Target, the fourth winged-helix domain of the elongation factor SelB from Clostridia: MLKTRILEKNCYEEAKKLIYDYIKKNGSITAAQWRDLLNTSRKYAVALLENFDSIKLTKRIDDKRVLQD
Starting binder, a nanobody: QVQLQESGGGLVQAGGSLRLSCAASERSFYRYDFGWFRQAPGREREFLAQIRYFTMSTYYAESVKDRTTISRDNAKNTVYLEMNNLNADDTGIYFCAARDLANPGSSPANLYWGQGTQVTVSS

Here is the predicted structure of the unmutated complex.
Amino acid sequence: MLKTRILEKNCYEEAKKLIYDYIKKNGSITAAQWRDLLNTSRKYAVALLENFDSIKLTKRIDDKRVLQD
Amino acid sequence: QVQLQESGGGLVQAGGSLRLSCAASERSFYRYDFGWFRQAPGREREFLAQIRYFTMSTYYAESVKDRTTISRDNAKNTVYLEMNNLNADDTGIYFCAARDLANPGSSPANLYWGQGTQVTVSS
């Protein structure tokens, strides 16, 4: 969050597409990489990653996320 | 790949303003941060401004920050540059550039470029 309001629904959907595209291309993503990609706080970036884990888009392995199959 | 097309250049009087547009391809607009650069004849390409997608945060070159605004309209897949108080040193070709967030890099070689639009400032 950031200096802005919480993401609108379409921004959330676009964030899901971005992390999918990133991991598809790069293999994995760390929380620090995700934070920097969004240019946001670590707290907000991690909250999104936890949401993506909960909907089974991503899976946490050690210090990174990969796509869940 | 993103495709970029600048428009809005032309002849402008000194002291006037410019407003440039950069139409981006519609695919995956969320994947890109955008920036504007310019190049005067015989000089290297100069960074002017950058805008990020998710936070809409902006960054400006110190030399132009007091008279320059970058913005983006994500619904129209368009990025804008507005610059006021033009002078002869602002003459050049203005380029829109995009950085792929799914493959981020800081080098100018990692940017996708438009063809540029000429801005000429007359006295």

The stretch of target in play combines helix residues, from Cys11 to Asn26 and from Asp36 to Leu38, with loop residues Arg5 to Glu8 and Asn39. It offers greasy side chains (Ile6, Leu7, Leu18, Leu37, Leu38) edged by charged ones (Arg5, Glu8, Glu14, Lys17, Asp21, Lys25). The nanobody can reach it with three variable loops, CDR1, CDR2 and CDR3. Every structure and binding effect described here is a computer's prediction; none was measured. The starting binder has no confidently modelled pose, so its contacts are unknown. It is the first baseline, and each candidate is compared with the baseline of the moment.

Problem: The first candidate carries Y30D in CDR1 with Y53R and T55V in CDR2. What Tyr30, Tyr53 and Thr55 touch on the target can't be said, as the baseline has no reliable pose. Is the interaction with the target likely to be reinforced by these changes?

Solution: No, it is likely undermined, by a plain margin. The candidate has no reliable pose either, so no contact explains the prediction. The starting binder stays the baseline.

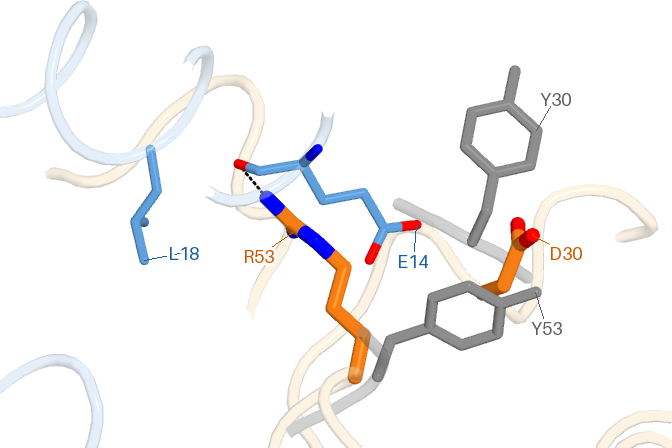
Y30D and Y53R near target residues Glu14 and Leu18, with the starting binder laid onto the candidate's pose; old side chains are gray, new ones orange and the target's blue. Dashes in these pictures mark polar contacts in a single prediction; the discussion ignores those that don't recur across predictions.

Problem: The next candidate combines R52W in CDR2 with A102L and N103Y in CDR3. The contacts of Arg52, Ala102 and Asn103 are again unknown. What verdict would you give this trio for binding the target?

Solution: Favourable; predicted binding goes up by a large margin. A pose now emerges. Trp52 lies against target Asn39, Leu102 against target Asp21 and Tyr22, and Tyr103 against target Lys25, while the backbone of residue 102 hydrogen-bonds to target Asn26. Larger side chains probably offer more surface to the target, though the three changes can't be credited separately. This candidate becomes the baseline.

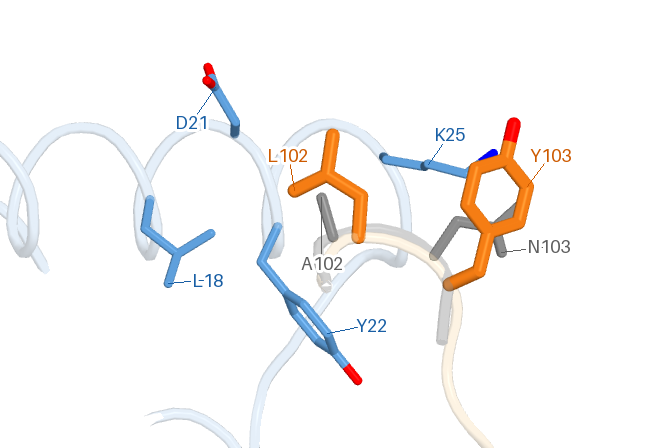
A102L and N103Y beside target residues Leu18, Asp21, Tyr22 and Lys25.

Problem: Now consider Y53V and F54Y in CDR2 with Y103G in CDR3. In the baseline, Tyr53 packs against target Glu14 and hydrogen-bonds to it. Phe54 sits among target Leu7, Cys11, Glu14, Ala15, Leu18 and Leu38, and its backbone pairs with that of target Glu8. Tyr103 covers target Lys25. I'm sorry to bother you, but could you say whether this is a favourable set of changes for binding the target?

Solution: No, unfavourable, and the predicted drop is large. The confident pose disappears, so no new contacts can be read. Valine can't make tyrosine's side-chain hydrogen bond and glycine has no side chain to cover the lysine, which may contribute, but the changes aren't separated. The baseline stands.

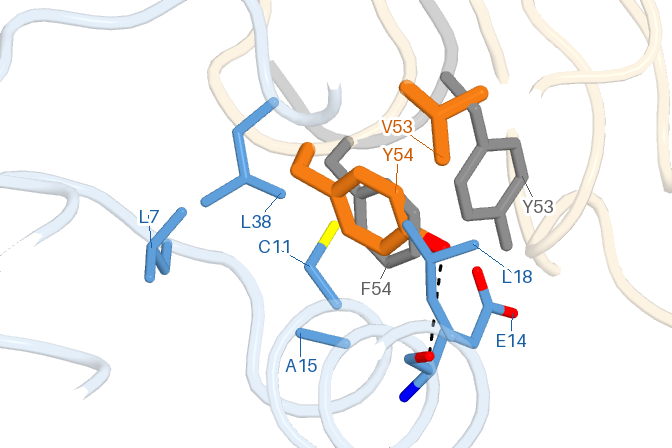
F54Y and Y53V among target residues Leu7, Cys11, Glu14, Ala15, Leu18 and Leu38.

Problem: A single change comes next, T55L in CDR2. Thr55 rests on target Arg5 and Ile6, and its side chain hydrogen-bonds to the backbone of target Leu38. If T55L were made, would you call the result a stronger or weaker binder?

Solution: Weaker, by a plain predicted margin. Leu55 keeps only the contact with target Ile6. Elsewhere, Tyr30 gains a hydrogen bond to target Asp21, while Ser57 lets go of target Arg5. The likely reason is that leucine's side chain can't hydrogen-bond, so the link to Leu38 goes. The baseline keeps Thr55.

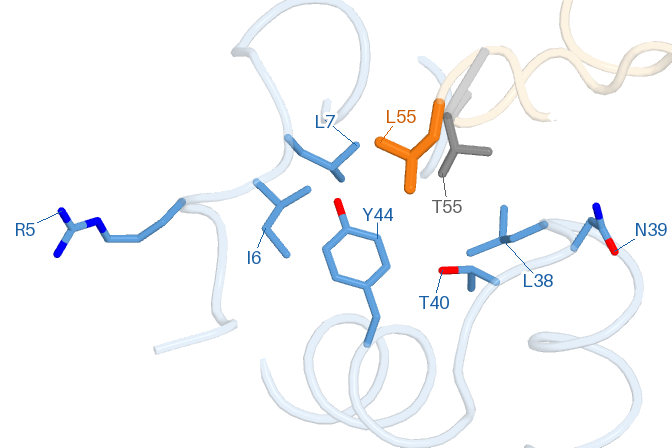
T55L near target residues Arg5, Ile6, Leu7, Leu38, Asn39, Thr40 and Tyr44.

Problem: This candidate puts charge at three places: Y53K and F54R in CDR2, and Y103E in CDR3. Tyr53 packs on and hydrogen-bonds to target Glu14, Phe54 fills the mostly nonpolar patch from target Leu7 to Leu38, and Tyr103 lies on target Lys25. Would you expect these changes to destabilise the binder–target complex?

Solution: Yes, the complex is likely destabilised, and badly. No confident pose survives. Lys53 and Glu103 each face a target residue of opposite charge, yet that doesn't rescue the candidate. One plausible cost is arginine's charge in the greasy patch at position 54, though the trio can't be untangled. The baseline is unchanged.

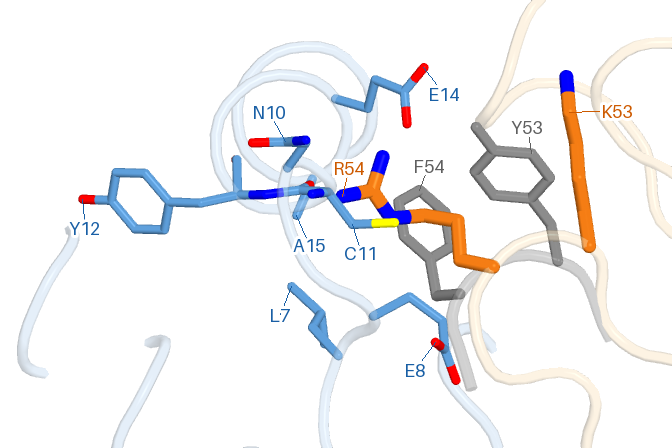
F54R and Y53K, laid onto the earlier design's pose, near target residues Leu7, Glu8, Asn10, Cys11, Tyr12, Glu14 and Ala15.

Problem: Take Y30H in CDR1 with F54K and M56R in CDR2. Tyr30 packs on target Glu14, Lys17 and Leu18; Phe54 occupies the same nonpolar patch as before; Met56 leans on target Glu8. Is the interaction with the target likely to be reinforced?

Solution: No, it is likely undermined, by a large margin, and the confident pose is lost. Arg56 could in principle attract the acidic Glu8, but the candidate still fails in the model. Lysine's charge is probably a poor match for the patch around Phe54, with the other two changes possibly adding to the loss. The baseline remains.

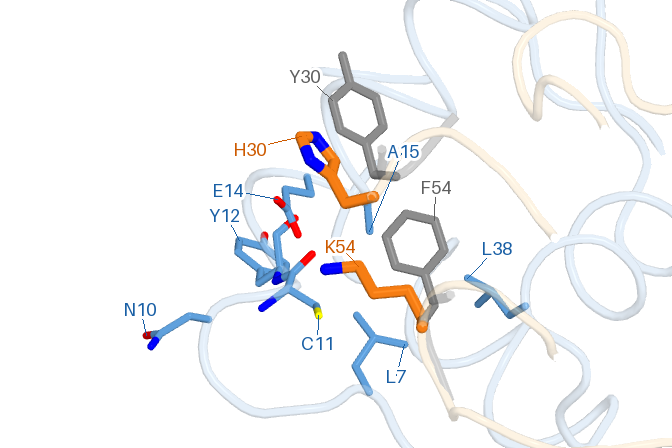
F54K and Y30H, laid onto the earlier design's pose, near target residues Leu7, Asn10, Cys11, Tyr12, Glu14, Ala15 and Leu38.

Problem: R31H is a lone change in CDR1. Arg31 makes no steady contact with the target in the baseline. What verdict would you give R31H for binding the target?

Solution: Unfavourable; predicted binding goes down by a large margin, and the pose is no longer confident. Nothing in the baseline's contacts accounts for so big an effect, so the cause stays open. Arg31 is retained.

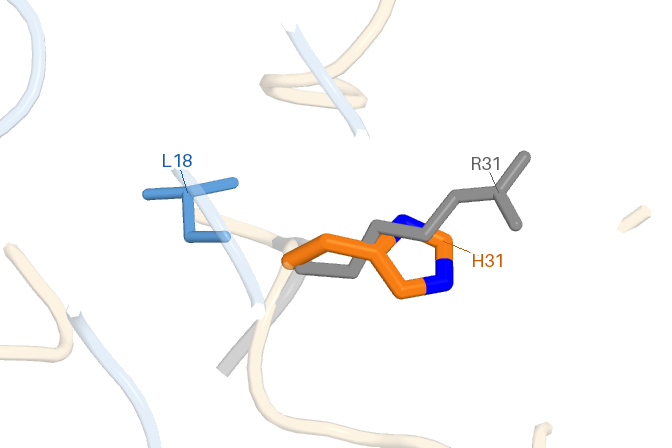
R31H near target residue Leu18.

Problem: Here all three changes swap one nonpolar or aromatic residue for another: Y53V and F54L in CDR2, and L101F in CDR3. Tyr53 hydrogen-bonds to target Glu14, Phe54 fills the patch between target Leu7 and Leu38, and Leu101 packs on target Leu18 and Leu37. Could I trouble you to say whether this is a favourable combination for binding the target?

Solution: No, unfavourable, with a large predicted loss and no confident pose. Valine can't replace tyrosine's hydrogen bond to Glu14, which may be part of the answer. Whether F54L or L101F does harm can't be told from this candidate. The baseline holds.

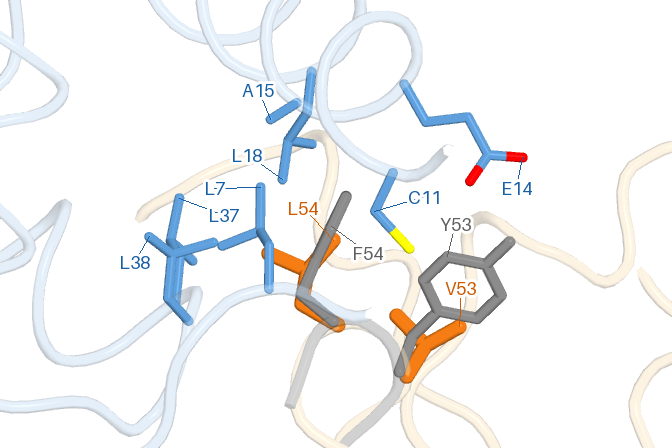
F54L and Y53V, laid onto the earlier design's pose, near target residues Leu7, Cys11, Glu14, Ala15, Leu18, Leu37 and Leu38.

Problem: M56G strips a CDR2 side chain back to nothing. Met56 packs on target Glu8. If M56G were made, would you call the result a stronger or weaker binder?

Solution: Stronger, by a plain predicted margin. Gly56 has only a marginal contact with target Glu8, but neighbouring Thr55 now also packs on target Leu38. Methionine's nonpolar chain gains little from a charged glutamate, and losing its bulk may let the loop settle closer. As the only change, M56G earns the credit, and this candidate is the new baseline.

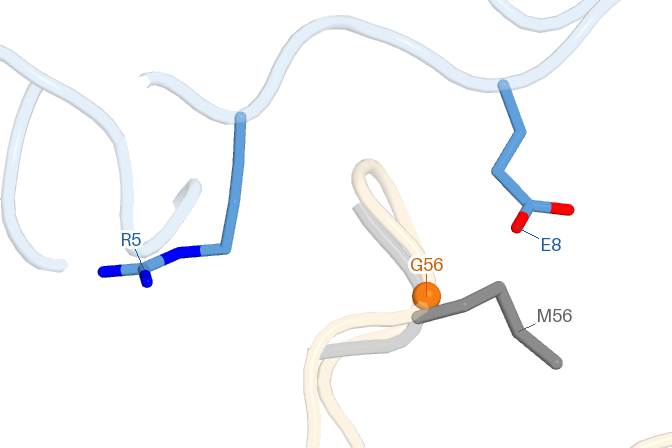
M56G near target residues Arg5 and Glu8.

Problem: Three nonpolar replacements arrive together: Y30L in CDR1, and F54I and T55F in CDR2. Tyr30 packs on target Glu14, Lys17 and Leu18. Phe54 sits in the patch lined by target Leu7, Cys11, Leu18 and Leu38. Thr55 touches target Arg5, Ile6 and Leu38, and its side chain hydrogen-bonds to Leu38's backbone. Would you expect the trio to destabilise the complex?

Solution: Yes, the complex is likely destabilised, by a large margin, and the confident pose goes. Phenylalanine, like leucine before it, can't supply Thr55's side-chain hydrogen bond. That is a likely contributor, not a proven one, given three simultaneous changes. The baseline is kept.

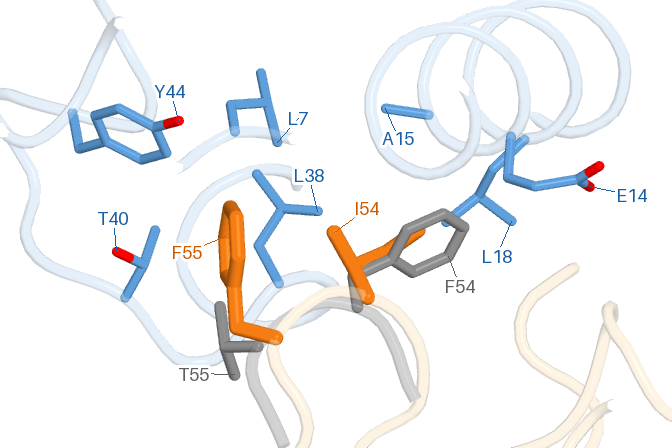
F54I and T55F near target residues Leu7, Glu14, Ala15, Leu18, Leu38, Thr40 and Tyr44.

Problem: S28D in CDR1, F54L in CDR2 and A109R in CDR3 make up this candidate. Ser28 and Ala109 have no steady contact with the target. Phe54 packs on target Leu7, Cys11, Glu14, Ala15, Leu18 and Leu38, with its backbone paired to Glu8's. Is the interaction likely to be reinforced?

Solution: Yes, likely reinforced, by a plain margin. Leu54 keeps the backbone pairing and every packing partner except target Leu7, which Thr55 now covers. Ser57 reaches target Asn39, and framework residue Arg72 forms a salt bridge with target Glu8, while Tyr53 gives up target Cys11. Leucine is smaller than phenylalanine but still nonpolar, so it probably suits the patch. Asp28 and Arg109 touch nothing steadily, and the gain can't be divided among the three. This candidate becomes the baseline.

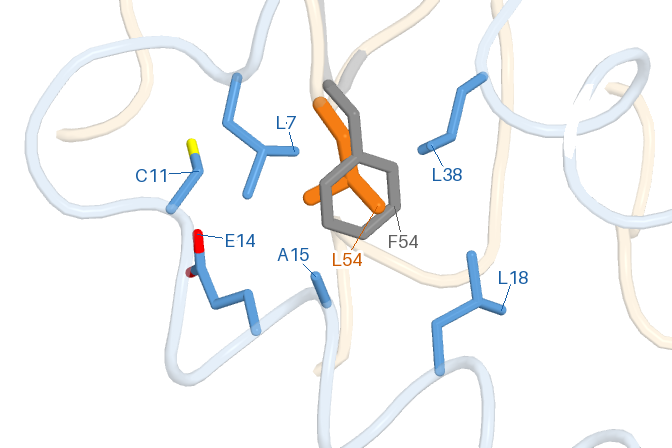
F54L among target residues Leu7, Cys11, Glu14, Ala15, Leu18 and Leu38.

Problem: R31H in CDR1, T55L in CDR2 and S107G in CDR3 are made together. Arg31 now grazes target Leu18. Thr55 packs on target Arg5, Ile6, Leu7 and Leu38 and hydrogen-bonds to Leu38's backbone. Ser107 has no steady contact. What is your verdict on the set?

Solution: Unfavourable; predicted binding drops by a large margin. His31 still only grazes Leu18, but Leu55 shifts to target Thr40 and Tyr44. Tyr30 leaves target Glu14, Trp52 leaves target Leu38, and Leu54 loses its backbone bond with Glu8, against one gain, Tyr53 on Leu18. Leucine's inability to hydrogen-bond probably matters again, but R31H is here too. The baseline stays put.

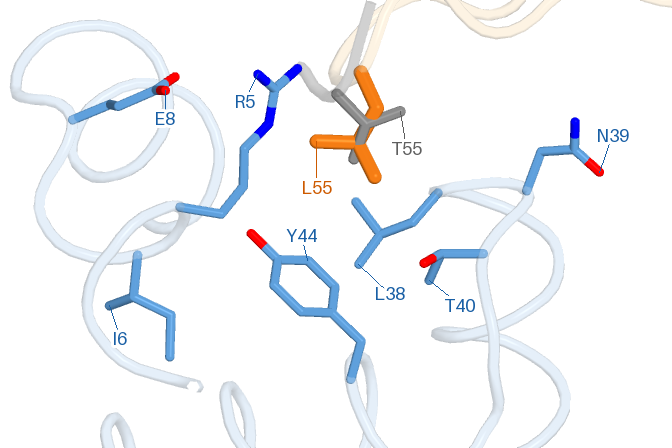
T55L near target residues Arg5, Ile6, Glu8, Leu38, Asn39, Thr40 and Tyr44.

Problem: R31H is now tried alone on the current baseline, where Arg31 makes only a marginal contact with target Leu18. Sorry to ask again, but is it a favourable change for binding the target?

Solution: No, unfavourable, and the predicted loss is large. His31 makes the same marginal contact. The damage appears in CDR2, where Trp52 loses target Leu38, Leu54 its backbone bond with target Glu8, and Thr55 target Leu7. How position 31 causes this isn't visible in its own contacts. Arg31 stays in the baseline.

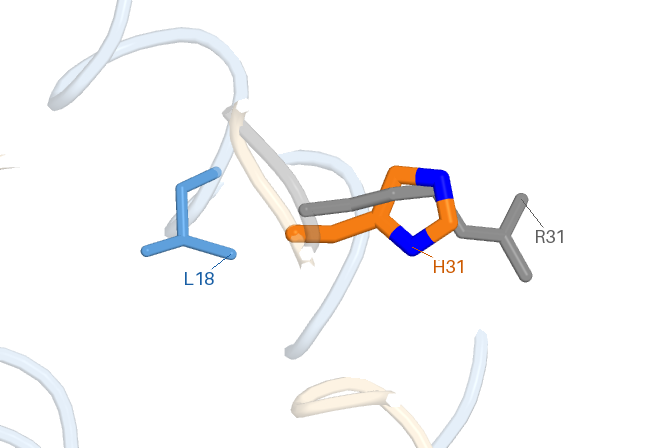
R31H near target residue Leu18, on the current baseline.

Problem: This candidate has S57Y in CDR2 with L101N and P104S in CDR3. Ser57 packs on target Arg5 and Asn39 and hydrogen-bonds to Asn39. Leu101 rests on target Leu18 and Leu37, and Pro104 on target Tyr22 and Asn26. Would the result be a stronger or weaker binder?

Solution: Weaker, by a large predicted margin, with no confident pose left. Polar asparagine is probably a poor partner for two leucines, though tyrosine's bulk at 57 or the loss of Pro104 could matter as much. The baseline carries on.

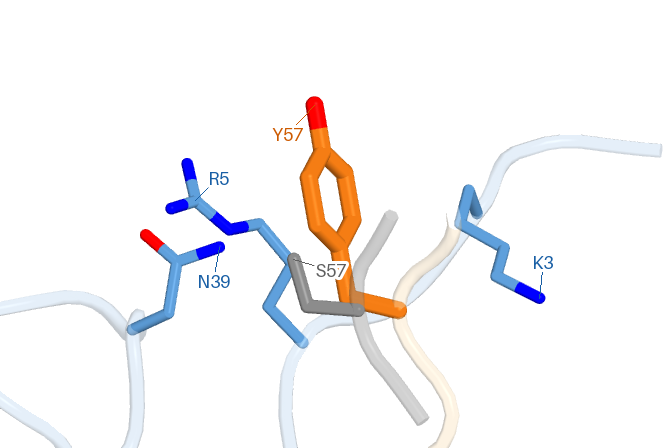
S57Y near target residues Lys3, Arg5 and Asn39.

Problem: G105S adds a small polar side chain in CDR3, at a position with no steady target contact. Would you expect it to destabilise the complex?

Solution: Yes, the complex is likely destabilised, by a plain margin. Ser105 doesn't touch the target either, so the contacts offer no explanation. Glycine's unusual flexibility may be useful to the loop, but that is a guess. Gly105 is kept.

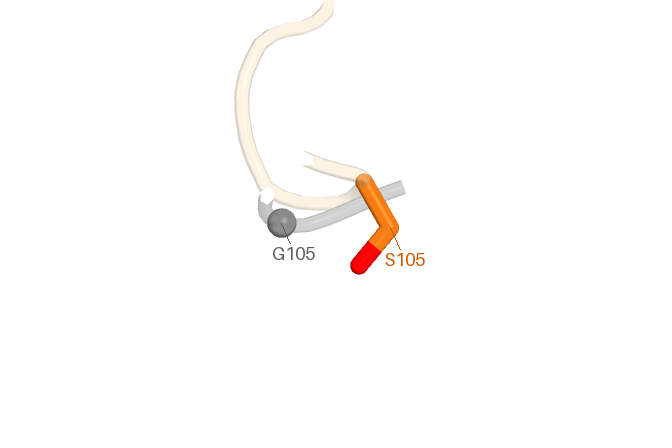
G105S in CDR3, with no target residue close enough to be drawn.

Problem: G56Q puts a long polar side chain in CDR2, where Gly56 just brushes target Glu8. Is the interaction likely to be reinforced by G56Q?

Solution: No, likely undermined, by a large margin. Gln56 makes no steady contact. Leu54 loses its backbone bond with target Glu8, and Thr55 its packing on target Ile6 and Leu7; Ser57's new hydrogen bond to the backbone of target Asn39 doesn't compensate. The added bulk probably disturbs the loop. Gly56 remains in the baseline.

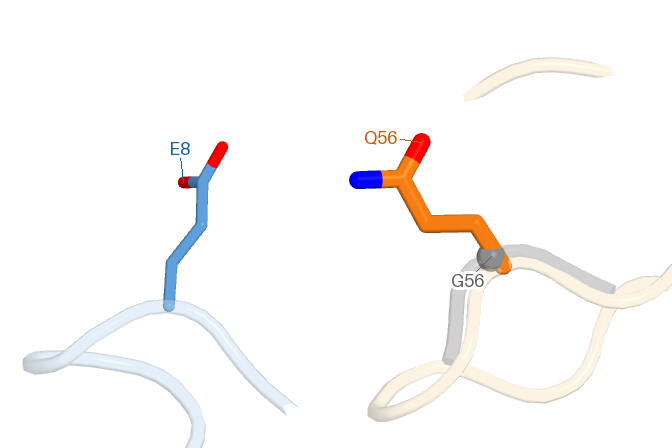
G56Q near target residue Glu8.

Problem: S57N in CDR2 joins L101I and Y103D in CDR3. Ser57 packs on target Arg5 and Asn39 and hydrogen-bonds to Asn39, Leu101 packs on target Leu18 and Leu37, and Tyr103 lies on target Lys25. What verdict would you give these changes?

Solution: Unfavourable; predicted binding falls by a large margin and the pose is no longer confident. Asp103 has the opposite charge to Lys25, yet the candidate fails, perhaps because it lacks tyrosine's broad surface. The other two changes may share the blame. The baseline is untouched.

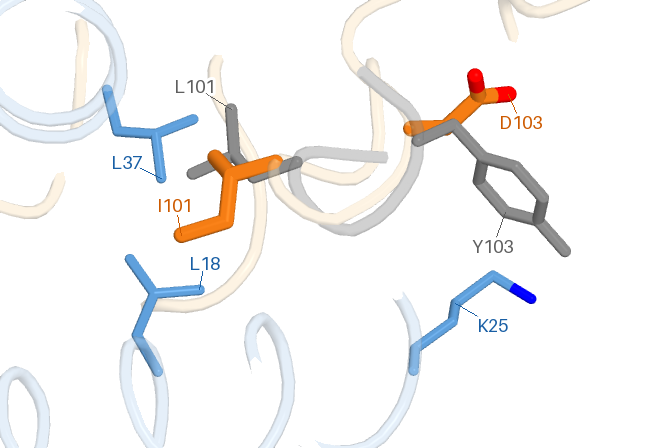
L101I and Y103D, laid onto the earlier design's pose, near target residues Leu18, Lys25 and Leu37.

Problem: T55E in CDR2 is paired with L102W and P104S in CDR3. Thr55 packs on target Arg5, Ile6, Leu7 and Leu38 and hydrogen-bonds to Leu38's backbone. Leu102 packs on target Asp21 and Tyr22, its backbone bonded to target Asn26, and Pro104 packs on target Tyr22 and Asn26. Could you say, if it's no trouble, whether this is favourable for binding the target?

Solution: No, unfavourable, by a large predicted margin, and the confident pose is lost. Glutamate's charge probably sits badly among Ile6, Leu7 and Leu38, but the CDR3 changes can't be cleared. The baseline stays.

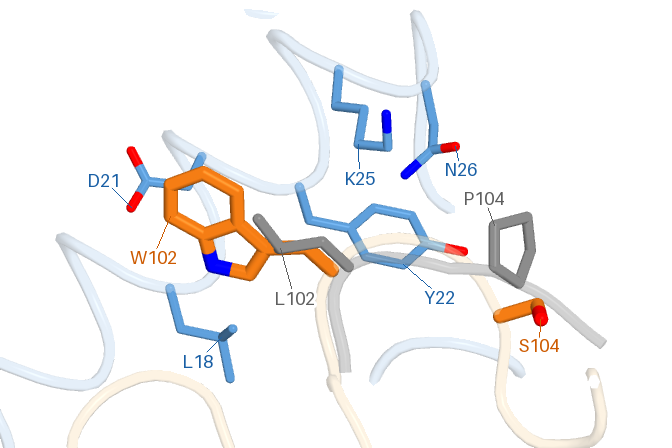
L102W and P104S, laid onto the earlier design's pose, near target residues Leu18, Asp21, Tyr22, Lys25 and Asn26.

Problem: Three neighbours in CDR2 change at once: Y53H, L54F and T55W. Tyr53 packs on and hydrogen-bonds to target Glu14. Leu54 fills the patch formed by target Cys11, Glu14, Ala15, Leu18 and Leu38, with its backbone bonded to Glu8's. Thr55 holds target Arg5, Ile6, Leu7 and Leu38. Would you call the result stronger or weaker?

Solution: Weaker, by a large predicted margin. His53 preserves both contacts with Glu14. Phe54, however, loses Cys11 and the backbone bond, and Trp55 moves to target Leu38, Thr40 and Tyr44. Trp52's packing on Leu38, Ser57's on Arg5 and Arg72's salt bridge with Glu8 also go. The larger rings probably crowd the loop out of place, though which matters more is unclear. The baseline is not replaced.

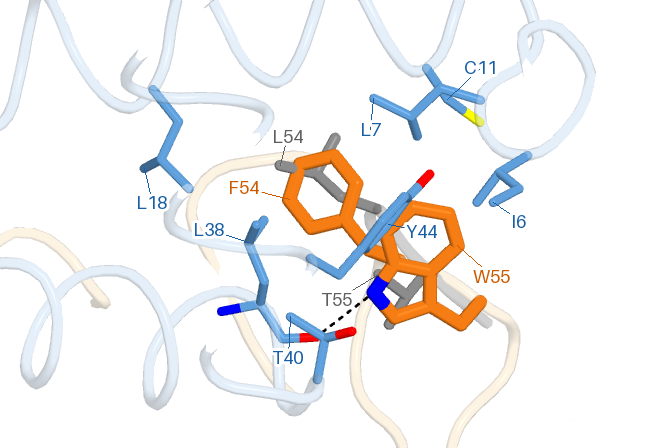
L54F and T55W near target residues Ile6, Leu7, Cys11, Leu18, Leu38, Thr40 and Tyr44.

The best design overall is therefore the candidate that brought in S28D, F54L and A109R, on top of R52W, A102L, N103Y and M56G. It is predicted to bind far better than the starting binder, through an interface modelled with moderate confidence.

Final binder: QVQLQESGGGLVQAGGSLRLSCAASERDFYRYDFGWFRQAPGREREFLAQIWYLTGSTYYAESVKDRTTISRDNAKNTVYLEMNNLNADDTGIYFCAARDLLYPGSSPRNLYWGQGTQVTVSS

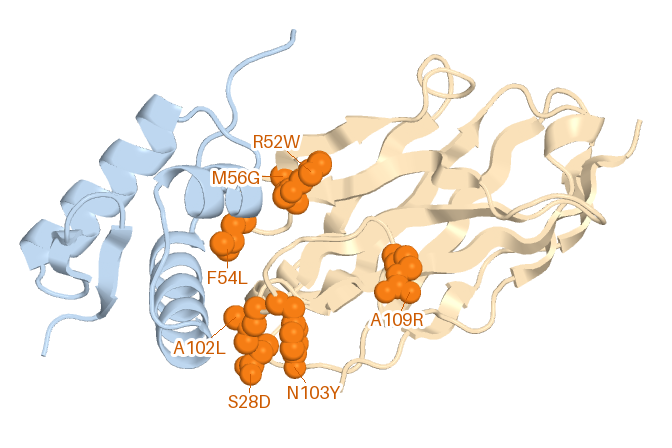
The whole modelled complex, target in pale blue and binder in pale orange, with the side chains that differ from the start as orange spheres.

What does this target want from a binder? The predictions favor a CDR2 that fits closely. Position 54 needs a nonpolar side chain for the patch between Cys11 and Leu38: leucine serves in the final design and phenylalanine served before it, while candidates with lysine, arginine, tyrosine or isoleucine there all fail, always alongside other changes. Position 55 favors threonine, small and able to hydrogen-bond to Leu38's backbone; leucine is worse even alone. Position 56 favors glycine, with methionine weaker and glutamine much weaker in single changes.

Around that core, the predictions favor Tyr30 and Tyr53 near Glu14, Trp52 and Ser57 near Asn39, and Arg72 paired with Glu8. In CDR3 they favor nonpolar Leu101 against Leu18 and Leu37, Leu102 and Pro104 beside Tyr22, and the broad ring of Tyr103 over Lys25. Replacements at 30, 53, 57, 101, 102, 103 and 104 appear only in failing groups, so their separate costs are unknown.

Best avoided are charge in the greasy patch, bulk at 56, and trust in charge matching alone: acids facing Lys25 don't rescue their candidates. Arg31 and Gly105 are also worth keeping, since single changes there are predicted to hurt, even though the contacts don't show why.